# Refining a Minibinder Against a Fido Domain-Containing Protein

The target is a Fido domain-containing protein from Pseudomonadota, possibly shown here as a single domain.

Target sequence: MGGTRPGNAAFVPPPPQHVADLLTDLEHFIHAADADLPPLARVALIHAQFETIHPFLDGNGRIGRLLIAALMEHEGLLREPLMVLSGYLKQHQAEYYRRLSAIRSDGDWEGWVSFFLEGVAAASAEAERSIIDVASLITADRKRLLESPKAGPISYRLFELLPMMPRFSVEHVRQRLETTFPTASAAVKLLEDLGILAEITGQKKNRVYSYQAYVDLLSR

Starting binder, a minibinder of 89 residues: SELEELKELFERFIELLASLSEADSEEELKEYREKEIDIFIAFVKLMFEVQQNAEDSDDSDEVKEKLEEFFEFFDDFDQFYRYRMLFQR

Here is the predicted structure of the unmutated complex.
């Protein structure tokens, strides 16, 4: 029994004493300028190697997804589709693990790279749909704010900040908009009353607010 | 402590990602991209060391709890990073 792993139930991760060396080898591969490999294929191979190293008891999937994002940024590639790629990998979880396992058992790197590239294509299409849905959401919410007799300059500025800072405290708003706490609090309260923001902590102090409909659209 | 070092290193990584959107030149952007990978790998190695040291100590439940808090921050950051990439580029 291998515990929680990205491969199959028979996969045995490297012994702990080798993990640091394997991560160093991976680091060297990442920095090597290999002009013979297309950048997306390099990202696919690096991700597969990280998941094979499997350094953590838990969280390898989250770290592996962040590694994809960091590699895409490092290579100057597409950014938006790869943040959605985690949803694709979860939807195709059985094939994902089968493809990773087939690298080890059959040397089927082509199957893995093809699966990865199909995931990138699907994530790109979903990102395009998400952009449209987000634009529609923001347009509708902006209209509700503009129609409110309580709306003022700080509430307008807070609303336009939400796509870039969708979760925050009132103190974050005060600092970011360079205003007073009562003014920031009133703006947050207004957007909450309009149904744009939701308080997600359930406590009286250190409350965190979210543009949750927006966050939900990006999580699908 | 190692947990404080891990948190600090991750916060530097987050700050570096934020700085990418504020880069003023191709040279500055290239420098930030190279540092991004270096910091990420250092972060992964430190996380591994923290995990290994916890297995050798009586503090393993505390370390597991702190790592879970960190991974919850990752969940929020993953959504925020995805969102940021859609609208800041």
């Amino acid at each position: 029994m291998g515990g929680t792993r990205p491969g199959n139930a028979a996969f045995v991760p490297p012994p702990p004493q080798h993990v640091a060396d394997l991560l160093t080898d991976l680091e060297h591969f990442i920095h090597a300028a290999d002009a013979d490999l297309p950048p997306l294929a390099r990202v696919a191979l690096i991700h597969a190697q990280f998941e094979t190293i499997h350094p953590f008891l838990d969280g390898n999937g989250r770290i592996g997804r962040l590694l994809i994002a960091a590699l895409m940024e490092h290579e100057g590639l597409l950014r938006e589709p790869l943040m959605v790629l985690s949803g694709y990998l979860k939807q195709h979880q059985a094939e994902y693990y089968r493809r990773l396992s087939a690298i080890r058992s059959d040397g089927d790197w082509e199957g893995w790279v093809s699966f990865f590239l199909e995931g990138v294509a699907a994530a790109s299409a979903e990102a395009e749909r998400s952009i449209i849905d987000v634009a529609s959401l923001i347009t509708a919410d902006r209209k509700r704010l503009l129609e409110s007799p309580k709306a003022g300059p700080i509430s307008y500025r807070l609303f336009e900040l939400l796509p870039m800072m969708p979760r925050f405290s009132v103190e974050h708003v005060r600092q970011r908009l360079e205003t007073t706490f009562p003014t920031a609090s009133a703006a947050v309260k207004l957007l909450e009353d309009l149904g744009i923001l939701a308080e997600i902590t359930g406590q009286k102090k250190n409350r965190v607010y979210s543009y949750q409909a927006y966050v939900d659209l990006l999580s699908r | 402590s190692e947990l404080e070092e891990l948190k600090e290193l991750f916060e530097r990584f987050i700050e570096l990602l934020a700085s990418l959107s504020e880069a003023d030149s191709e040279e500055e952007l290239k420098e930030y991209r190279e540092k991004e990978i270096d910091i990420f790998i250092a972060f992964v190695k430190l996380m591994f060391e923290v995990q290994q040291n916890a297995e050798d100590s009586d503090d393993s439940d505390e370390v597991k709890e702190k790592l879970e808090e960190f991974f919850e921050f990752f969940d929020d950051f993953d959504q925020f990073y995805r969102y940021r990439m859609l609208f800041q580029r």

Every structure and every outcome below is a computer prediction; nothing here has been measured in a laboratory.

Trial 1. The first candidate carries two mutations: alanine in place of Glu34 on the binder's helix 2, and valine in place of Phe71 on helix 3. Glu34 makes only marginal contact with the target's His31 and His74, while Phe71 lies against the target's Gly59, Arg62 and Ile63. The predicted effect is neutral, and the starting design remains the incumbent. Ala34 keeps a faint touch on His74, and Val71 holds Gly59 and Arg62 but loses Ile63. Valine is smaller but still greasy, which probably explains why the swap is tolerated.

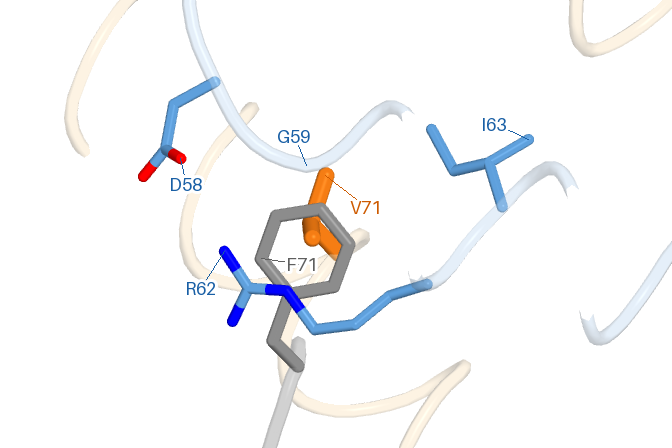
Valine (orange) in place of the binder's Phe71 (gray), with the target's Asp58, Gly59, Arg62 and Ile63 in blue. Each close-up shows one of several predicted models, with close polar atoms joined by dashes; some don't hold up in repeat predictions, and the text doesn't count them.

Trial 2. Next come phenylalanine in place of Arg33 on helix 2 and tyrosine in place of Phe74 on helix 3. The side chain of Arg33 hydrogen-bonds to the backbone of the target's Glu73 and rests against Glu73 and His74; Phe74 packs against the target's Ile63 and Leu66. This candidate is a far poorer predicted binder, so the incumbent stays. The model cannot place either new side chain with confidence, so there are no new contacts to interpret. One likely factor is that phenylalanine has neither the charge nor the hydrogen-bonding groups of arginine.

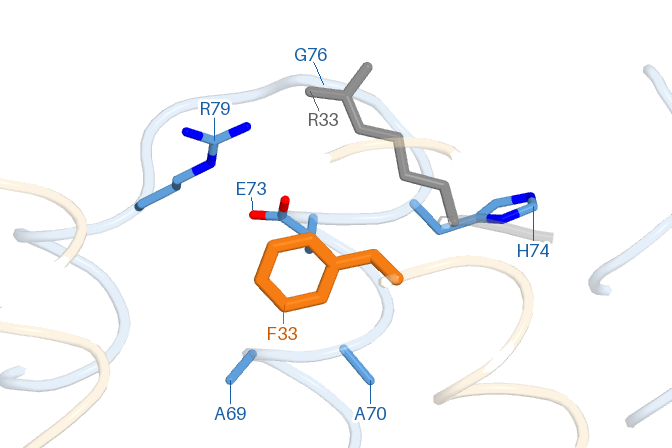
Phenylalanine in place of the binder's Arg33, laid onto the earlier design's pose, near the target's Ala69, Ala70, Glu73, His74, Gly76 and Arg79.

Trial 3. Methionine replaces Phe13 on helix 1, and arginine replaces Gln88 near the end of helix 3. Phe13 packs against the target's Leu66, and Gln88 against its Met164. In silico the candidate neither outperforms nor underperforms the incumbent, which is kept. Both new side chains lack a steady contact with the target. Elsewhere, the binder's Arg84 picks up a salt bridge with the target's Glu73, an attraction between opposite charges that may offset what is lost.

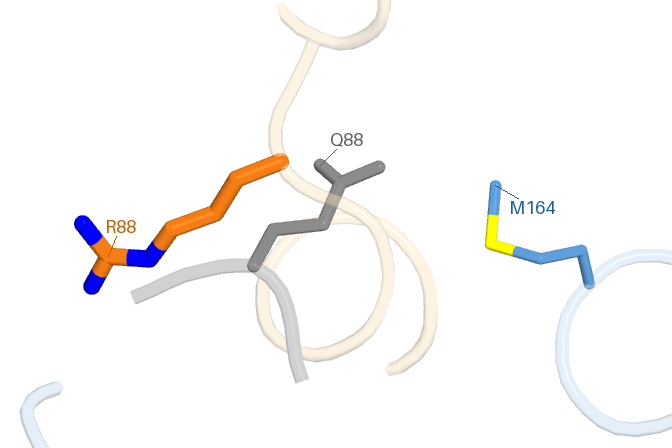
Arginine in place of the binder's Gln88, beside the target's Met164.

Trial 4. Here tyrosine takes the place of Phe77 on helix 3, and leucine the place of Arg89 in the loop at the binder's end. Phe77 packs against the target's Leu66. Arg89 lies along the target's Arg79, where two positive charges sit close together. The modelled interface holds level, and the incumbent is unchanged. Tyr77 loses its steady contact, while Leu89 settles against the target's Ile131. That greasy pairing, free of the charge clash, may balance the loss at position 77.

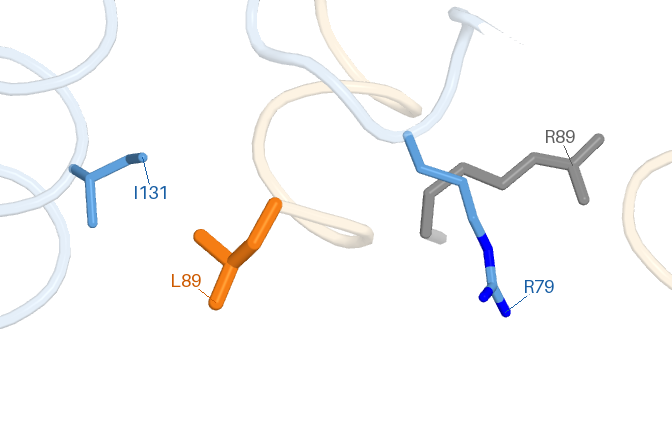
Leucine in place of the binder's Arg89, with the old binder laid onto the new pose, near the target's Arg79 and Ile131.

Trial 5. Two helix 3 mutations follow: leucine in place of Phe71 and lysine in place of Arg82. Phe71 packs on the target's Gly59, Arg62 and Ile63, and Arg82 on its Met83, Leu218 and Ser219. The pair brings a predicted gain, and this candidate becomes the new incumbent. Leu71 keeps all three of the old contacts. Lys82 shifts to Val84 and Leu218, and its side chain hydrogen-bonds to the backbone of Leu218. That new bond may help, but the two mutations were not tested apart.

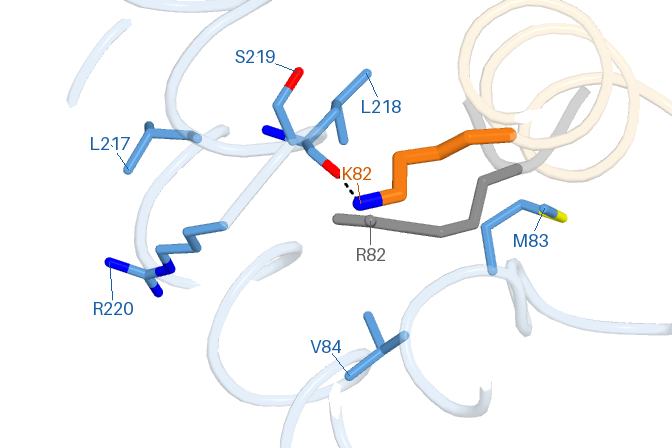
Lysine in place of the binder's Arg82, with the target's Met83, Val84, Leu217, Leu218, Ser219 and Arg220.

Trial 6. Glutamate now replaces Leu71, and glutamate also replaces Asp78, both on helix 3. Leu71 packs against the target's Gly59, Arg62 and Ile63; Asp78 only grazes the target's Ser86. The combination is predicted to be harmful, and the incumbent stays. Glu71 gains a salt bridge with Arg62 but also brings its negative charge close to the target's Asp58, while Glu78 packs on Leu66. Repulsion from Asp58 is a plausible cause, since the uncharged valine and leucine at position 71 caused no such loss.

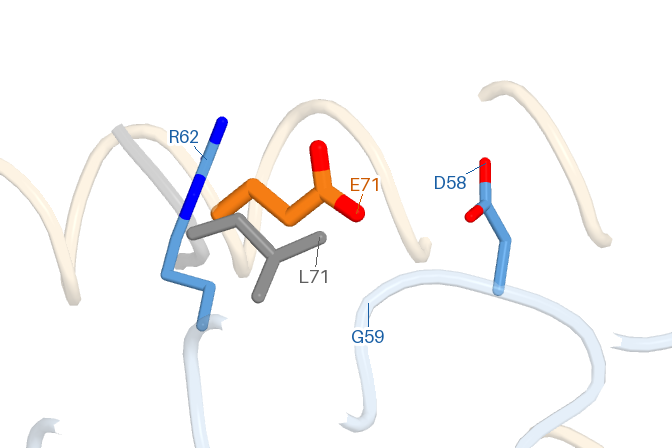
Glutamate in place of the binder's Leu71, with the old binder laid onto the new pose, near the target's Asp58, Gly59 and Arg62.

Trial 7. This candidate has glutamine in place of Glu55 at the end of helix 2 and lysine in place of Arg84 on helix 3. Glu55 has a slight contact with the target's Leu57, and Arg84 forms a salt bridge with the target's Glu73. Together the mutations are predicted to be harmless, neither better nor worse, and the incumbent holds. Gln55 keeps the same slight contact, but Lys84 makes no steady one. The salt bridge from position 84 therefore seems to add little in this setting.

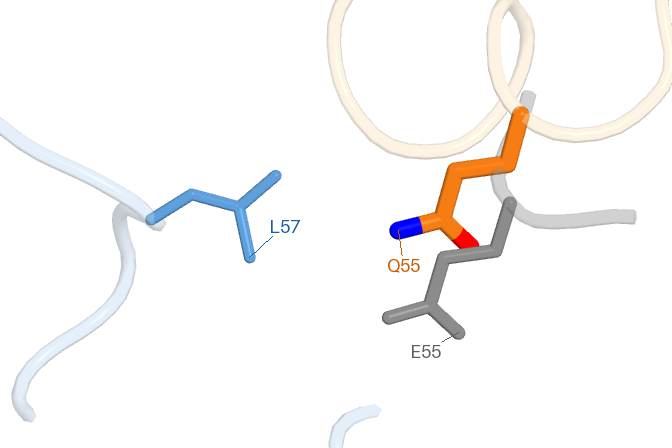
Glutamine in place of the binder's Glu55, beside the target's Leu57.

Trial 8. Three mutations arrive together: lysine in place of Arg12 on helix 1, phenylalanine in place of Met47 on helix 2, and isoleucine in place of Phe74 on helix 3. Arg12 has no steady target contact, Met47 packs against the target's Phe56 and Ile63, and Phe74 against its Ile63 and Leu66. The modelled interface improves, and this candidate is the new incumbent. Lys12 remains without contact, Phe47 covers the same two residues as methionine, and Ile74 keeps only Leu66. Binder residues Phe10, Phe13 and Leu17 on helix 1 gain contacts with the target's Leu66, Ala70 and Glu73 respectively. That added packing may underlie the gain, though no single mutation can be credited.

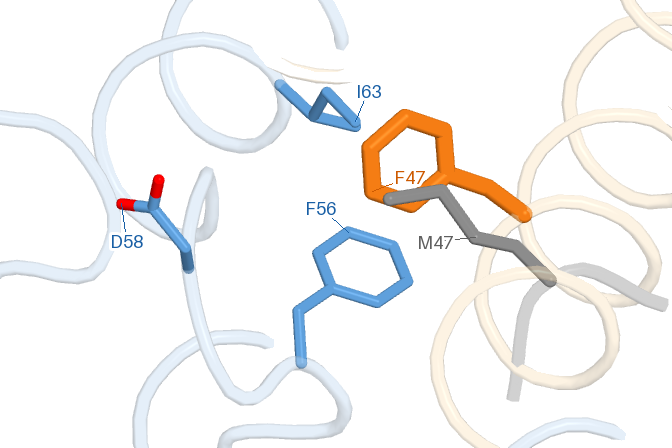
Phenylalanine in place of the binder's Met47, with the target's Phe56, Asp58 and Ile63.

Trial 9. Valine replaces Ile37 on helix 2, tryptophan replaces Phe80 on helix 3, and valine replaces its neighbor Tyr81. In the incumbent, Ile37 packs on the target's Ala70, Leu71 and His74, Phe80 packs on its Leu218, and Tyr81 hydrogen-bonds to its Glu73. The result is a large predicted loss, so nothing is carried forward. Val37 touches Ile30, His31 and His74 instead, while Trp80 and Val81 find no steady contact. Valine's side chain cannot form a hydrogen bond, so the lost link to Glu73 is one likely contributor among three.

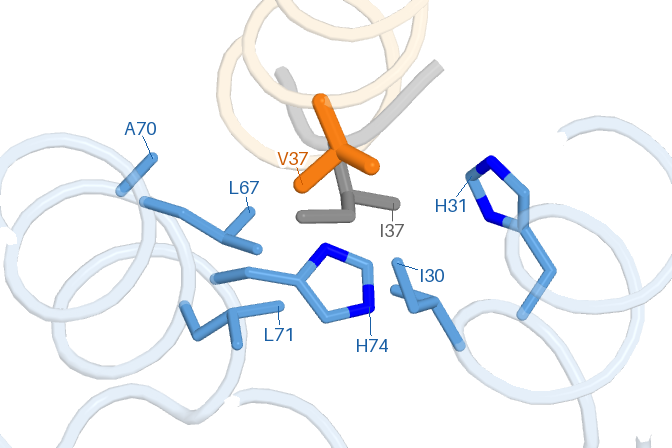
Valine in place of the binder's Ile37, with the target's Ile30, His31, Leu67, Ala70, Leu71 and His74.

Trial 10. Tryptophan takes the place of Arg33 on helix 2, and methionine that of Glu68 on helix 3. Arg33 hydrogen-bonds through its side chain to the backbone of the target's Glu73 and through its own backbone to His74, which it also packs against. Glu68 forms a salt bridge with the target's Arg62, although the target's Asp58 is a like charge nearby. This candidate underperforms badly in silico, and the incumbent remains. Trp33 packs broadly, on Ile30, Ala70, Leu71 and His74, but both hydrogen bonds are gone, and Met68 barely reaches Asp58. Extra greasy contact apparently does not make up for the lost polar ones.

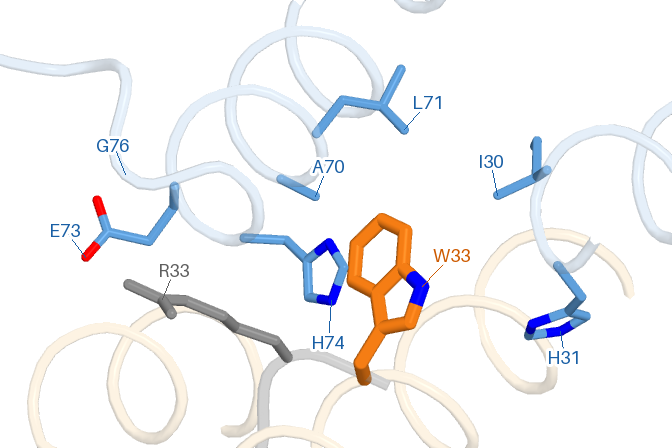
Tryptophan in place of the binder's Arg33, with the target's Ile30, His31, Ala70, Leu71, Glu73, His74 and Gly76.

Trial 11. Isoleucine replaces Leu20 on helix 1, and glutamate replaces Asp78 on helix 3. Leu20 packs against the target's Glu73; Asp78 packs on its Leu66 and hydrogen-bonds to its Ser86. The candidate is a better predicted binder and becomes the incumbent. Ile20 keeps the Glu73 contact, and Glu78 keeps both of its partners while also packing on the target's Arg65. Glutamate is longer than aspartate and opposite in charge to arginine, so the extra reach may help, though Ile20 could share the credit.

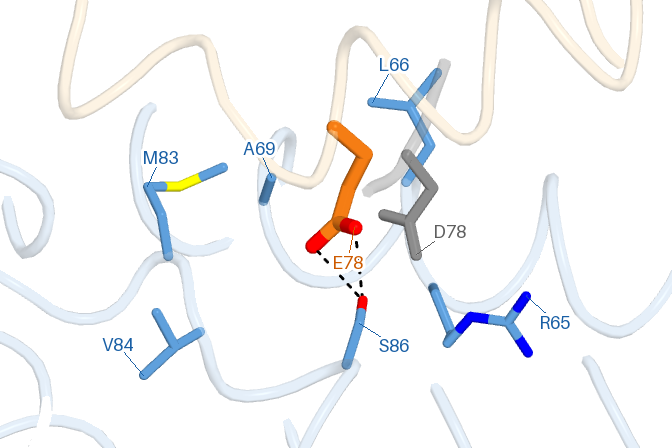
Glutamate in place of the binder's Asp78, with the target's Arg65, Leu66, Ala69, Met83, Val84 and Ser86.

Trial 12. The mutations are tryptophan in place of Phe48 on helix 2 and asparagine in place of Asp76 on helix 3. Phe48 packs among the target's Pro16, Val19, Pro55 and Phe56, and Asp76 forms a salt bridge with its Arg167. The modelled interface deteriorates, leaving the incumbent in place. Trp48 trades Pro16 for Ala20 and keeps the rest, whereas Asn76 has no steady contact. Asparagine carries no charge, so losing the salt bridge is a reasonable suspect, but the larger ring at position 48 cannot be ruled out.

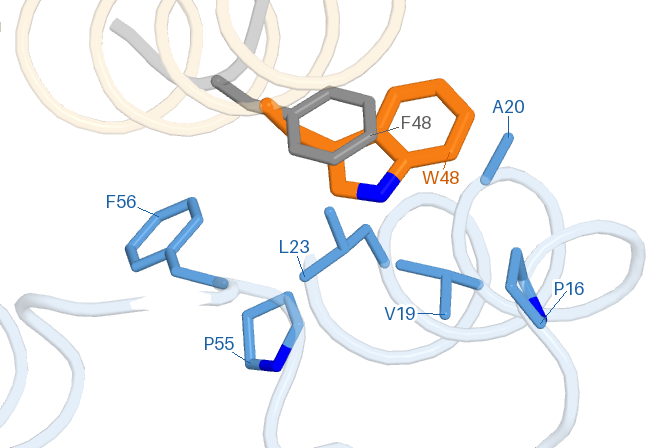
Tryptophan in place of the binder's Phe48, with the target's Pro16, Val19, Ala20, Leu23, Pro55 and Phe56.

Trial 13. Position 48 changes again, with histidine in place of Phe48, alongside lysine in place of Glu69 on helix 3. Phe48 has the same four partners as before, and Glu69 only brushes the target's Asn206. A predicted loss follows, and the incumbent is kept. The side chain of His48 hydrogen-bonds to the backbone of the target's Pro16 and Pro55 and packs on Pro16, Val19 and Phe56; Lys69 makes no steady contact. Histidine is more polar than phenylalanine, which may suit these mostly greasy neighbors less well.

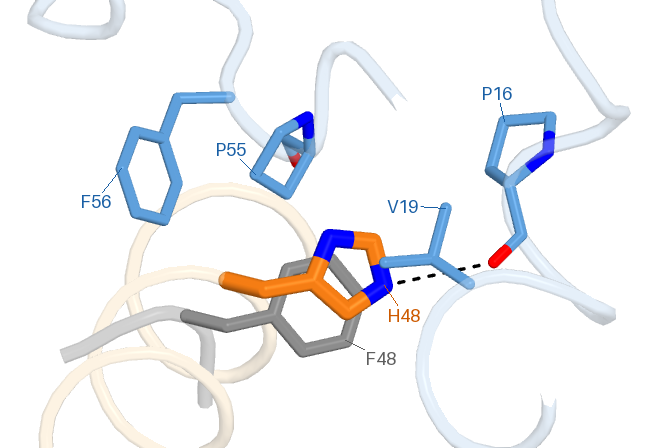
Histidine in place of the binder's Phe48, with the target's Pro16, Val19, Pro55 and Phe56.

Trial 14. This candidate combines phenylalanine in place of Leu17 on helix 1, glutamate in place of Asp38 on helix 2, and phenylalanine in place of Tyr83 on helix 3. Leu17 packs on the target's Glu73 and Tyr83 on its Leu218. Asp38 hydrogen-bonds to the target's His31, despite the like charge of the target's Glu27 nearby. The outcome is a steep predicted loss, and the incumbent stays. Phe17 and Phe83 keep their partners, but Glu38 loses the bond to His31. That loss is the clearest local change, yet the contacts do not fully explain so large a drop.

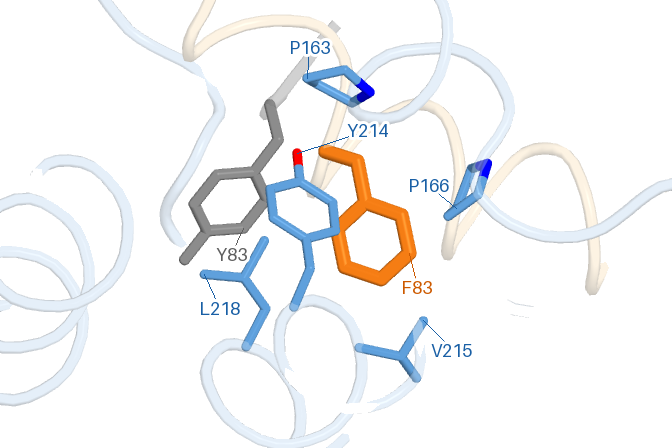
Phenylalanine in place of the binder's Tyr83, with the old binder laid onto the new pose, near the target's Pro163, Pro166, Tyr214, Val215 and Leu218.

Trial 15. Tyrosine replaces Phe80 and methionine replaces Leu86, both on helix 3. Phe80 packs among the target's Pro166, Tyr214, Val215 and Leu218, while Leu86 has only a weak contact with its Ile131. The candidate is a poorer predicted binder, and the incumbent is retained. Met86 gains packing on Ile131 and Val134, but Tyr80 is left with a faint touch on Met164. Tyrosine's added hydroxyl makes it more polar, which may fit this largely greasy group poorly.

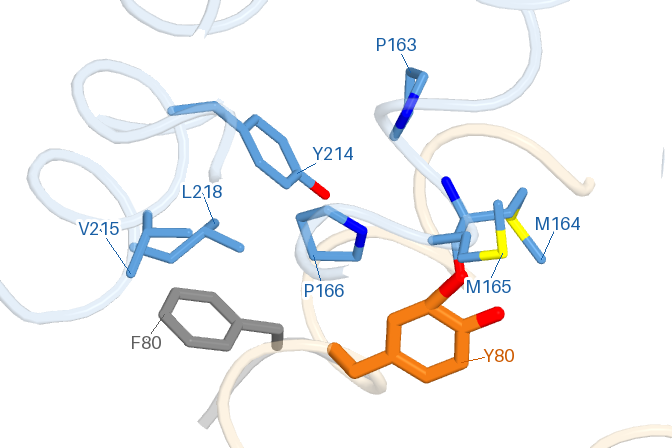
Tyrosine in place of the binder's Phe80, with the target's Pro163, Met164, Met165, Pro166, Tyr214, Val215 and Leu218.

The best design overall is therefore the candidate from trial 11. It differs from the start by Lys12, Ile20, Phe47, Leu71, Ile74, Glu78 and Lys82, and it is predicted to be a far better binder than the starting design, with a confidently modelled interface.

Final binder sequence: SELEELKELFEKFIELLASISEADSEEELKEYREKEIDIFIAFVKLFFEVQQNAEDSDDSDEVKEKLEEFLEFIDDFEQFYKYRMLFQR

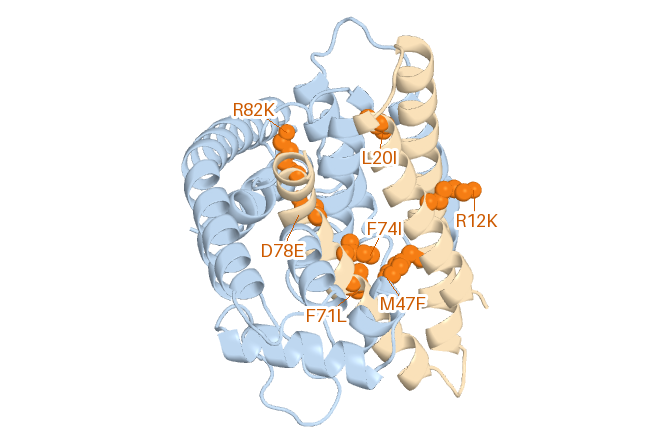
The whole final complex, with the target in pale blue, the binder in pale orange, and the side chains that differ from the start as orange spheres.

What does this target want from a binder? The predictions favor a greasy core with well-placed polar contacts around it. On the binder's helix 2, position 48 favors phenylalanine against the target's Pro16, Val19, Pro55 and Phe56; tryptophan and histidine both came with losses, each alongside another mutation. Phenylalanine at position 47 suits the target's Phe56 and Ile63. On helix 3, position 71 favors an uncharged, greasy side chain, and glutamate there is best avoided near the target's Asp58. Position 80 favors phenylalanine, since the candidates with tryptophan and tyrosine both fared worse.

The polar positions need more specific chemistry. Arg33 looks worth keeping for its bonds at the target's Glu73 and His74: both aromatic replacements accompanied large losses. Asp38, facing the target's His31, and Tyr81, facing Glu73, also look worth keeping, though each was changed only in a group of three. Along helix 3, acidic side chains suit the target's basic residues: Glu68 meets Arg62, Asp76 meets Arg167, and Glu78 reaches Arg65. Glu78 appeared in both a losing and a winning candidate, so its benefit depends on its company or remains unproven.

Some positions appear forgiving. Changes at binder positions 34, 55, 84 and 89 passed without a predicted penalty, as did methionine at 13 and tyrosine at 77 in the earlier designs. The main things to avoid are negative charge beside Asp58, added polarity among greasy neighbors, and giving up an established hydrogen bond or salt bridge for bulk alone.